The target is a CheY-like chemotaxis protein from Flavobacterium.

Target sequence: MLYRNILLIDDDREDAELFMEAVDQLNKNILLRWESSPQTALEELRGSDKLPELIFLDYNMPRINGLELLVSLKNDARLKDIPVVMISTPSADFMKSKIGQHNILAYISKPNSFGELLSQLDSLLQP

Starting binder sequence: SERERYMRKLFRMFPGDPSEPGVRIFANLVYKRYGTQAEQAASVRTFIAIAEQQGDHALAAAARELLRRIQ

Predicted complex (target, then binder):
Amino acid sequence: MLYRNILLIDDDREDAELFMEAVDQLNKNILLRWESSPQTALEELRGSDKLPELIFLDYNMPRINGLELLVSLKNDARLKDIPVVMISTPSADFMKSKIGQHNILAYISKPNSFGELLSQLDSLLQP
Amino acid sequence: SERERYMRKLFRMFPGDPSEPGVRIFANLVYKRYGTQAEQAASVRTFIAIAEQQGDHALAAAARELLRRIQ
Repeated sequence: MLYRNILLIDDDREDAELFMEAVDQLNKNILLRWESSPQTALEELRGSDKLPELIFLDYNMPRINGLELLVSLKNDARLKDIPVVMISTPSADFMKSKIGQHNILAYISKPNSFGELLSQLDSLLQP
Repeated sequence: SERERYMRKLFRMFPGDPSEPGVRIFANLVYKRYGTQAEQAASVRTFIAIAEQQGDHALAAAARELLRRIQ
């Protein structure tokens, strides 16, 4: 198990609930925290002594998109080295064209089924 | 309605497989979202109606079995 403390940043409650259930099905020992507000997530990360080992970051958030938050994370000396997985409604290839030079762990498309979600997460979380 | 929207999303995410693991995961999501037995039952009835409308009779039958266990 590579990651035990994971942060999900996604303002869509329904998507977050499906994500949390999928992580629970894969490994109940993973400590997953969900934050629906990118502003609050960034404030908490900047103020916290204990950082997550992995961040899942949704690109399609209505007020502040995930790219803006990613740039903020990568410009912070304490936060820039936390691995980030970007989740996008556009394809991962489209996302890569927008991300540019930022070093992230992976790009994934939002899944079309719960089984696809499990498969994506299994690949990332349980080598 | 919010219930109908969520149940349609769950139907799309669990297409065509009324397997025991799938039904259990669906039930967990309903129990997490809806706090009372009445709300849970109403939501499962909404899901059944959606599955029947879409012609997924196996999934509708599995959801009816879940409904009996809630009530």

All structures and outcomes described here are computed predictions, not experimental measurements.

The first design combined G22K and Q37R, and was expected to raise affinity for the target greatly. These binder positions, in helices 2 and 3, made no steady contact with the target before or after, although binder Pro15 now packed against target Ser113. The added positive charge may have suited the acidic target surface, or replacing glycine may have steadied helix 2. The contacts did not settle the cause or separate the swaps. Both were carried forward in the best design so far.

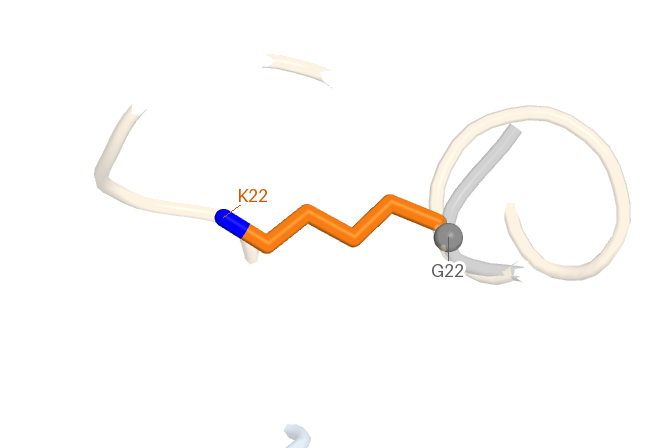
The G22K site, with no target residue near enough to draw; close-ups show the old side chain in gray, the new one in orange and target residues in blue. Only one of the repeated predictions is pictured each time, with dashes for its possible hydrogen bonds; the text follows the consensus of the predictions, so the two can differ.

R5Y, in binder helix 1, seemed to hurt predicted binding badly. Arg5 had only grazed target Glu14, yet with tyrosine there the binder could not be placed reliably on the target. So faint a contact did not explain a loss this large. Arg5 was kept.

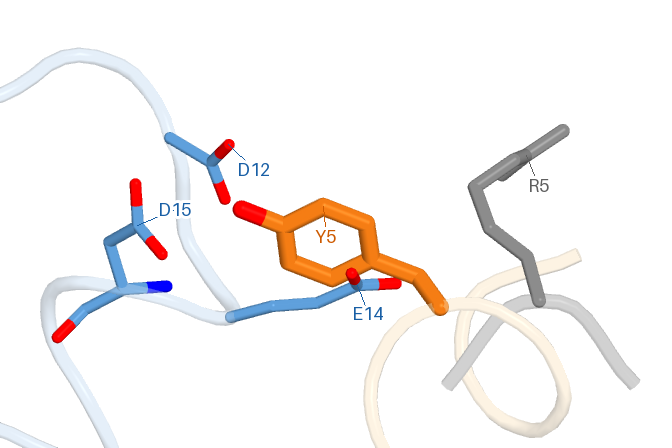
R5Y laid onto the earlier design's pose, near target Asp12, Glu14 and Asp15.

With E2L and K9L, both in helix 1, the complex was predicted to form far less readily. Binder Glu2 had hardly reached target Glu14, whereas Lys9 had packed against target Glu14 and Leu18 and formed a salt bridge with Asp15. The variant had no dependable pose. Leucine cannot pair with a carboxylate, which made position 9 the likelier cause, but the swaps were not separated. Neither was kept.

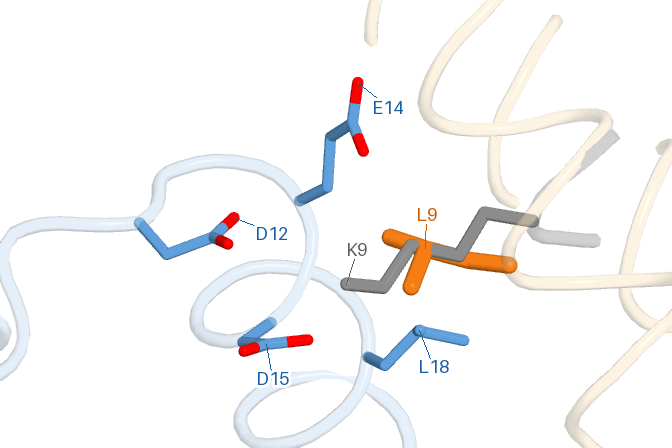
K9L laid onto the earlier design's pose, among target Asp12, Glu14, Asp15 and Leu18.

After K9N alone, predicted affinity stood far below that of the best design so far. Binder Asn9 only brushed target Glu14, Asp15 and Leu18, so both the packing and the salt bridge of lysine were gone. Polarity alone was apparently not enough: the site seemed to need a long side chain ending in a positive charge. Lys9 stayed.

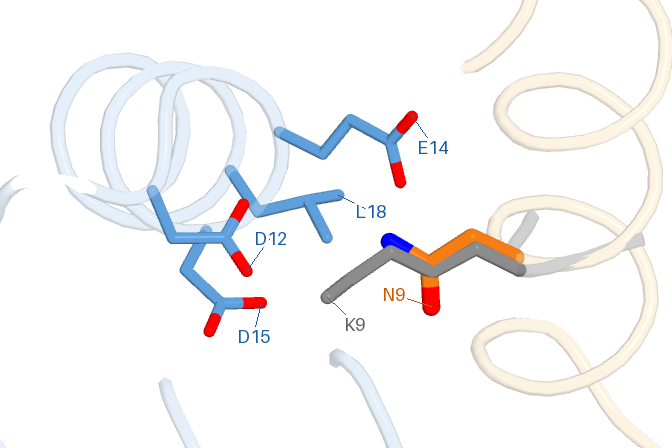
K9N beside target Asp12, Glu14, Asp15 and Leu18.

Pairing K9N with I25V gave a large predicted loss of affinity against the best design so far. Binder Ile25, in helix 2, had packed against target Glu21, Gln25 and Phe114, and valine is one carbon smaller. K9N alone had still yielded a modelled pose, while this pair yielded none that could be trusted. Valine may therefore have added to the damage, though K9N already sufficed for a large loss. The pair was dropped.

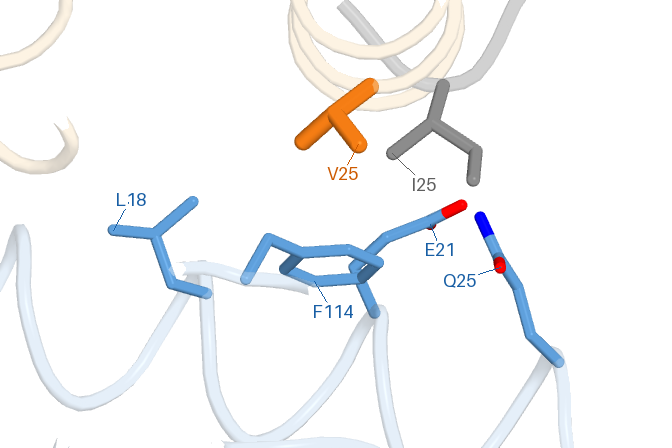
I25V with target Leu18, Glu21, Gln25 and Phe114.

Y6N and M13N, placed together in helix 1, appeared highly unfavorable to binding in the model. Binder Tyr6 had packed on target Glu14 and hydrogen-bonded to Glu17. Binder Met13 had lain against target Leu18 and Ser113, with a backbone-to-backbone hydrogen bond to Phe114. No credible pose remained. Short, polar asparagines probably could not replace the ring and the long nonpolar chain, but the share of each swap was unknown. Neither was retained.

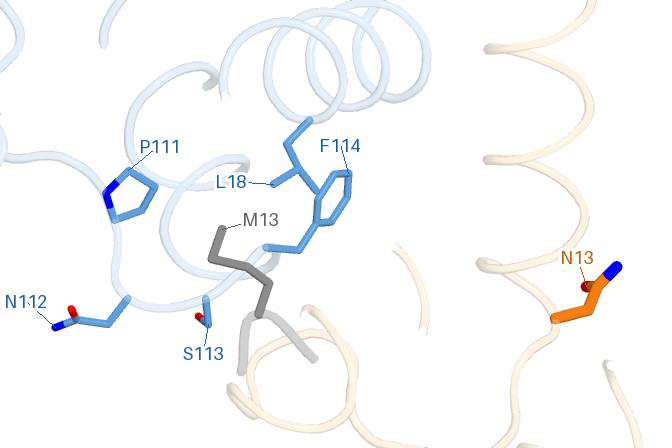
M13N laid onto the earlier design's pose, near target Leu18, Ser113 and Phe114.

K9R with I25V was expected to lower affinity. Binder Arg9 formed salt bridges with target Glu14 and Asp15 and packed on Glu14, but lacked lysine's contact with Leu18. Val25 kept the same partners as isoleucine. Elsewhere, binder Met13 gained packing on target Asn112 and binder Asn28 on Glu21, while binder Leu29 traded Glu21 for Glu17. Binder Arg33 lost its packing on target Arg13 and its salt bridge with Glu17.

The loss was milder than when asparagine accompanied Val25, suggesting that length and charge at position 9 mattered. What cost remained could have come from either swap, and both were discarded.

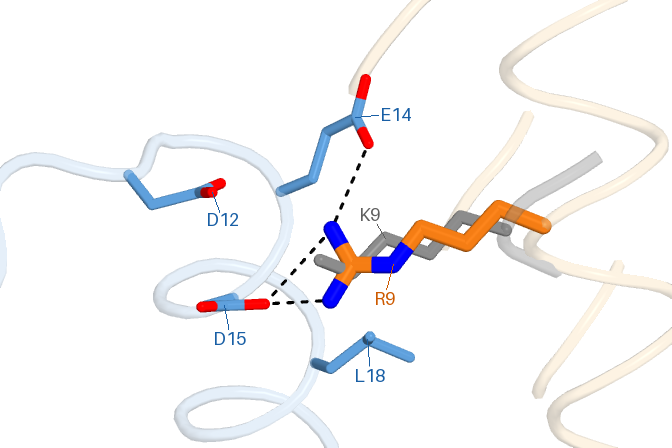
K9R among target Asp12, Glu14, Asp15 and Leu18.

R33F, in binder helix 2, seemed very harmful to predicted binding. Arg33 had formed a salt bridge with target Glu17 and packed against target Arg13, despite their like charges. Phenylalanine removed that possible repulsion along with the salt bridge, and the model found no convincing pose. Pairing with Glu17 was apparently worth more than relief from the neighboring positive charge, so Arg33 stayed.

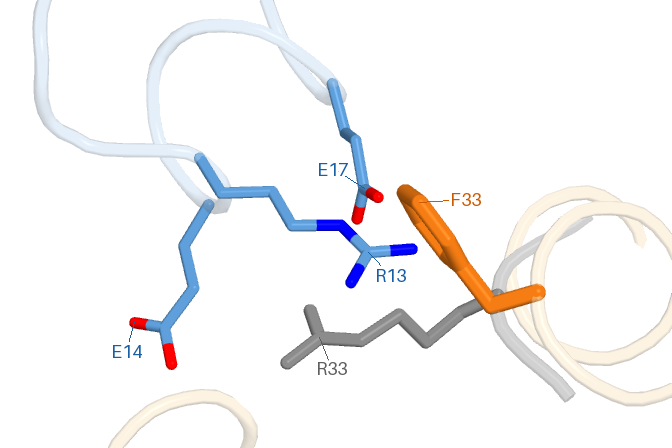
R33F laid onto the earlier design's pose, facing target Arg13, Glu14 and Glu17.

When the binder carried E2N and M13S, its complex was predicted to form much less readily, and its placement became uncertain. Binder Glu2 had had little contact to lose. Serine, however, is too short to copy the packing of binder Met13 on target Leu18 and Ser113, which may also have supported the backbone hydrogen bond to Phe114. That made M13S the stronger suspect without isolating it. Both swaps were set aside.

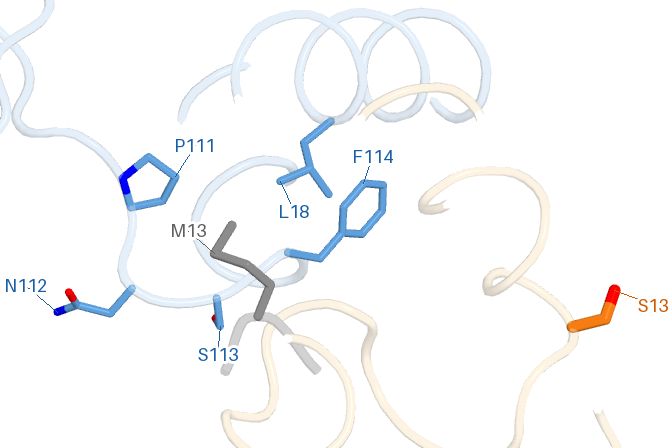
M13S laid onto the earlier design's pose, beside target Leu18 and the stretch from Pro111 to Phe114.

Following R5H and M13T, computed affinity fell well below that of the best design so far, and no reliable pose emerged. Binder Arg5 had been only marginally in touch with target Glu14. At position 13, threonine is short and branches next to the backbone, so it may have suited both the helix and the surface of target Leu18 less well than methionine. This design could not apportion the loss, and it was not carried forward.

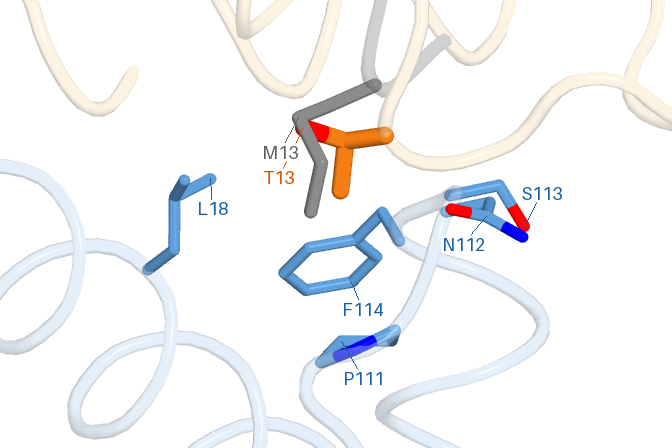
M13T laid onto the earlier design's pose, with target Leu18, Asn112, Ser113 and Phe114.

The combination of M13N and R33Y brought a steep predicted drop in affinity and left the binding geometry unresolved. It removed the methionine that had packed on target Leu18 and the arginine that had paired with target Glu17. Tyrosine can donate a hydrogen bond but, like phenylalanine, offers an acid no positive charge. Either change could have been enough, and neither was kept.

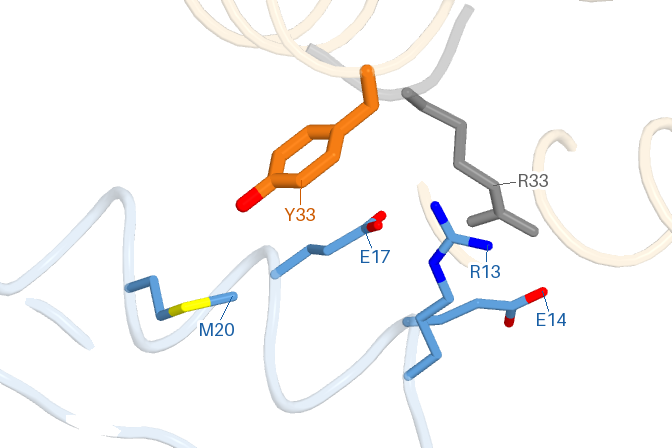
R33Y laid onto the earlier design's pose, near target Arg13, Glu14, Glu17 and Met20.

E2D and I25L together looked strongly unfavorable to predicted binding. Both were conservative swaps, yet the model could no longer seat the binder with confidence. Aspartate kept the charge of binder Glu2, at the fringe of the interface. Leucine kept the size of binder Ile25 but moved its branch point, perhaps spoiling the fit against target Glu21, Gln25 and Phe114. The contacts could not confirm this, and the pair was dropped.

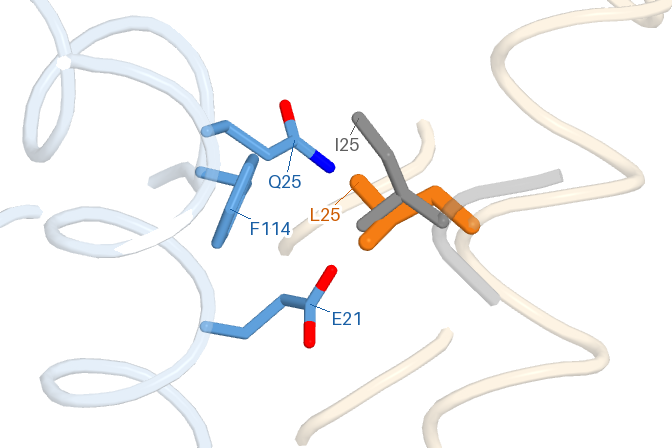
I25L against target Glu21, Gln25 and Phe114.

K9H with N28F was expected to reduce affinity sharply, and gave no trustworthy pose. Histidine is shorter than lysine and mostly neutral, so it was unlikely to preserve the salt bridge from binder position 9 to target Asp15. In helix 2, phenylalanine could not make the hydrogen bond that binder Asn28 had made to target Glu21. Each swap plausibly deprived a target acid of its partner, and neither was adopted.

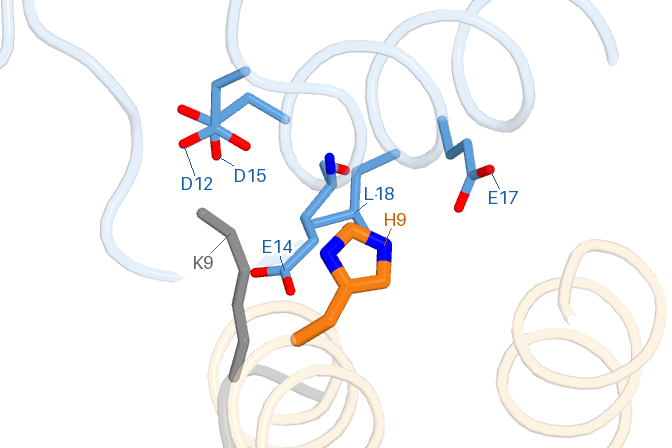
K9H laid onto the earlier design's pose, among target Asp12, Glu14, Asp15, Glu17 and Leu18.

Y6F and N28R together seemed to help predicted binding. Binder Phe6 still packed on target Glu14, although without a hydroxyl it gave up the hydrogen bond to Glu17. In place of asparagine's hydrogen bond, binder Arg28 packed on target Glu21 and formed salt bridges with Glu21 and Asp24. A longer, positive side chain reaching these acids was a plausible source of the gain, but neither swap was tested alone. Both were carried forward in the new best design so far.

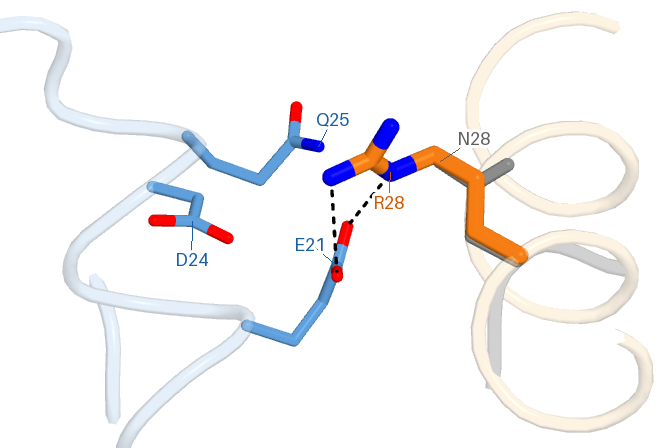
N28R with target Glu21, Asp24 and Gln25.

With L29I and K32Y in helix 2, the complex was expected to form far less readily. Binder Leu29 had packed on target Leu18 and Glu21, and binder Lys32 had formed salt bridges with Glu21 and Asp24. The variant had no well-supported pose. Isoleucine changed the shape of a nonpolar contact while tyrosine removed a charge facing acids, so either could have been responsible. Leu29 and Lys32 stayed.

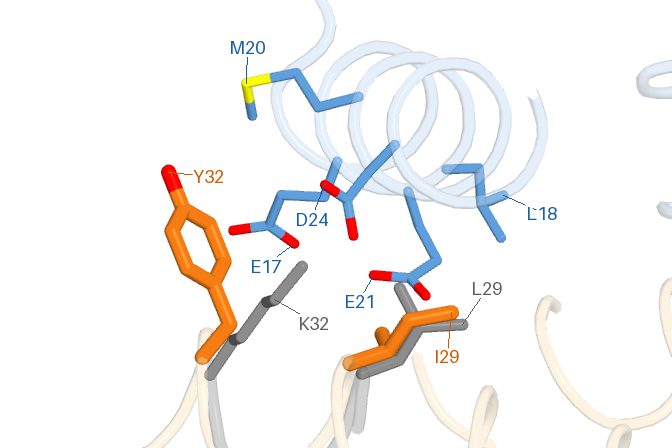
L29I and K32Y opposite target Glu17, Leu18, Met20, Glu21 and Asp24.

After F6L and R12K in helix 1, modelled affinity lay far beneath that of the best design so far, with the binder's position in doubt. Binder Phe6 had packed on target Glu14, whereas binder Arg12 had merely skimmed target Asn112. Since lysine preserved the charge at position 12, losing the flat ring at position 6 was the more likely explanation, though an unproven one. Neither swap was kept.

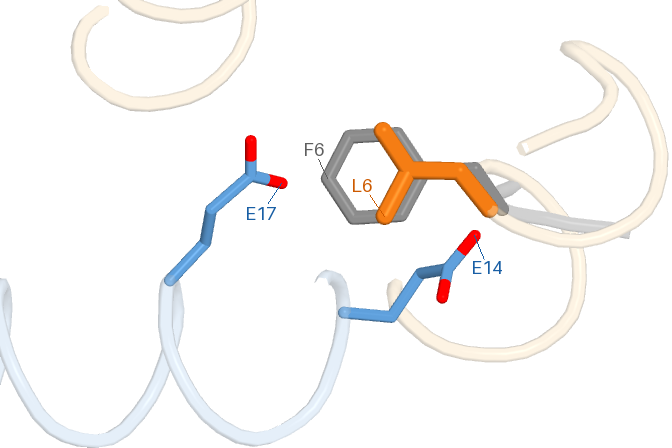
F6L beside target Glu14 and Glu17.

The design with L10I and L29S showed a large predicted loss of affinity and no settled pose. Binder Leu10 in helix 1 and Leu29 in helix 2 had both packed on target Leu18, with Leu29 also contacting Glu21. Reshaping one leucine and shrinking the other to a polar serine probably disrupted the nonpolar cover over Leu18. Their separate effects were unknown, and both leucines were retained.

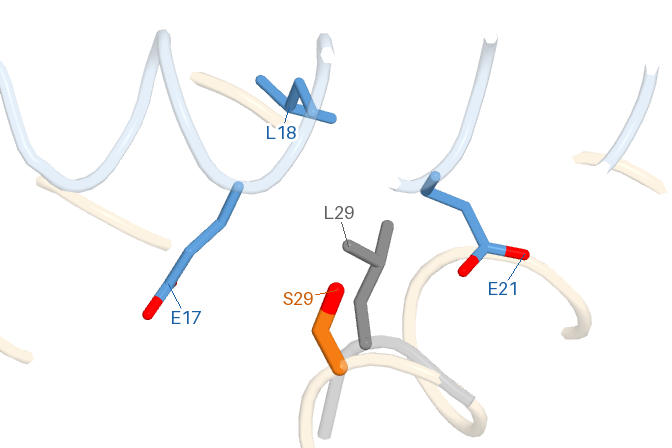
L29S laid onto the earlier design's pose, near target Glu17, Leu18 and Glu21.

R5H and F6R, introduced together, appeared very unfavorable to binding in the prediction. In the best design so far, binder Arg5 had formed a salt bridge with target Glu14, and binder Phe6 had packed on the same residue. Shifting the arginine one position along and giving up the phenyl ring left no believable pose. Nearness to an acid was apparently not enough to make any arginine useful. The pair was discarded.

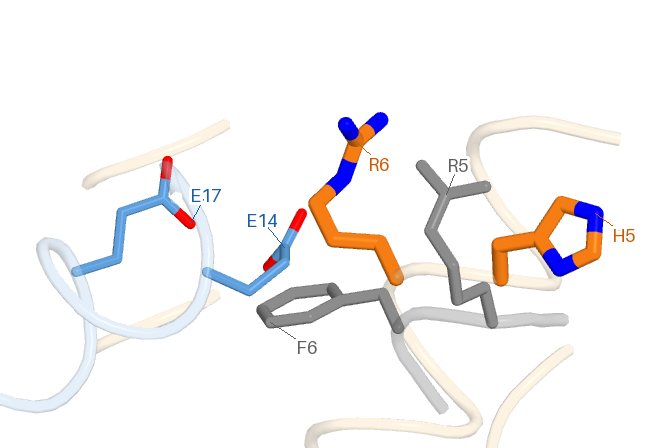
F6R and R5H next to target Glu14 and Glu17.

R5H on its own was expected to raise affinity. Binder His5 exchanged arginine's salt bridge with target Glu14 for a hydrogen bond and packing against that residue. A compact polar ring may have fitted there better than either flexible arginine or the larger tyrosine. This design differed from the preceding one only in keeping Phe6, which implicated F6R in that loss. It also pointed to M13T in the earlier pairing with R5H, though less firmly because the background differed. R5H was kept.

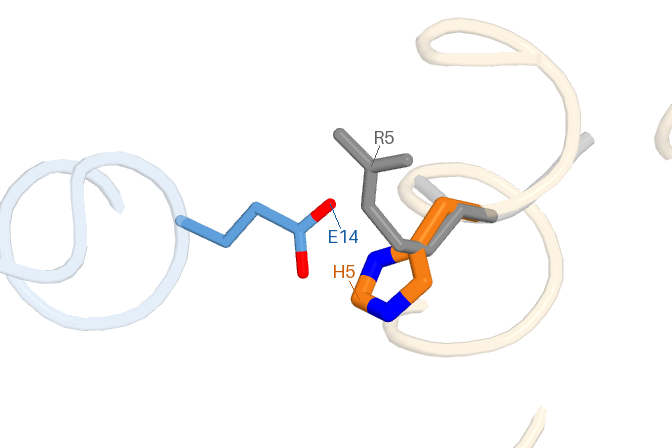
R5H against target Glu14.

The best design overall carried R5H, Y6F, G22K, N28R and Q37R. It had a confidently modelled interface and was predicted to bind far better than the starting design.

Final binder sequence: SEREHFMRKLFRMFPGDPSEPKVRIFARLVYKRYGTRAEQAASVRTFIAIAEQQGDHALAAAARELLRRIQ

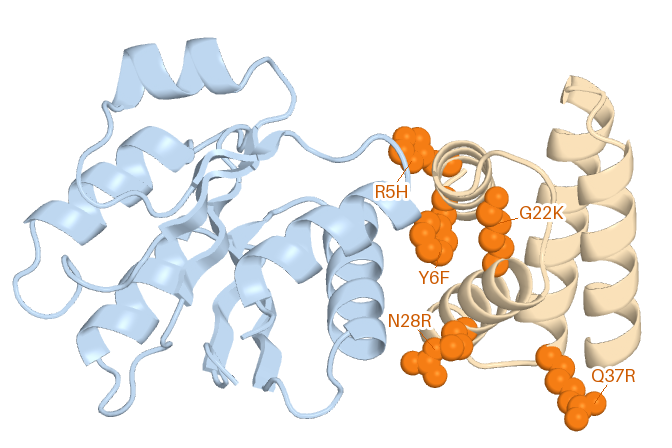
The whole final complex, with the target in pale blue, the binder in pale orange and the side chains that differ from the start as orange spheres.

For this target, the predictions favored a binder that covered Leu18 and Phe114 with nonpolar side chains and met the surrounding acids with long, positive ones. Binder Leu10, Met13 and Leu29 packed on target Leu18, and binder Phe14 and Ile25 on target Phe114. Met13 also made a backbone hydrogen bond to Phe114 and, with binder Pro15, contacted target Ser113. Every design that shortened or reshaped position 10, 13, 25 or 29 fared worse, although each carried another swap as well.

Along the acidic helix, the predictions favored binder Lys9 for target Asp15, Arg33 for Glu17, and Arg28 and Lys32 for Glu21 and Asp24. The nearby like charges of target Arg13 and Lys28 were tolerated. Target Glu14 was best served by rings, with histidine at binder position 5 and phenylalanine at 6. Lys22 and Arg37 were favored as a pair despite making no steady contact.

The clearest swaps to avoid were tyrosine at position 5, arginine at 6, asparagine at 9 and phenylalanine at 33. More broadly, the predictions favored preserving the exact shapes of the nonpolar contacts and the charges at positions 9, 32 and 33.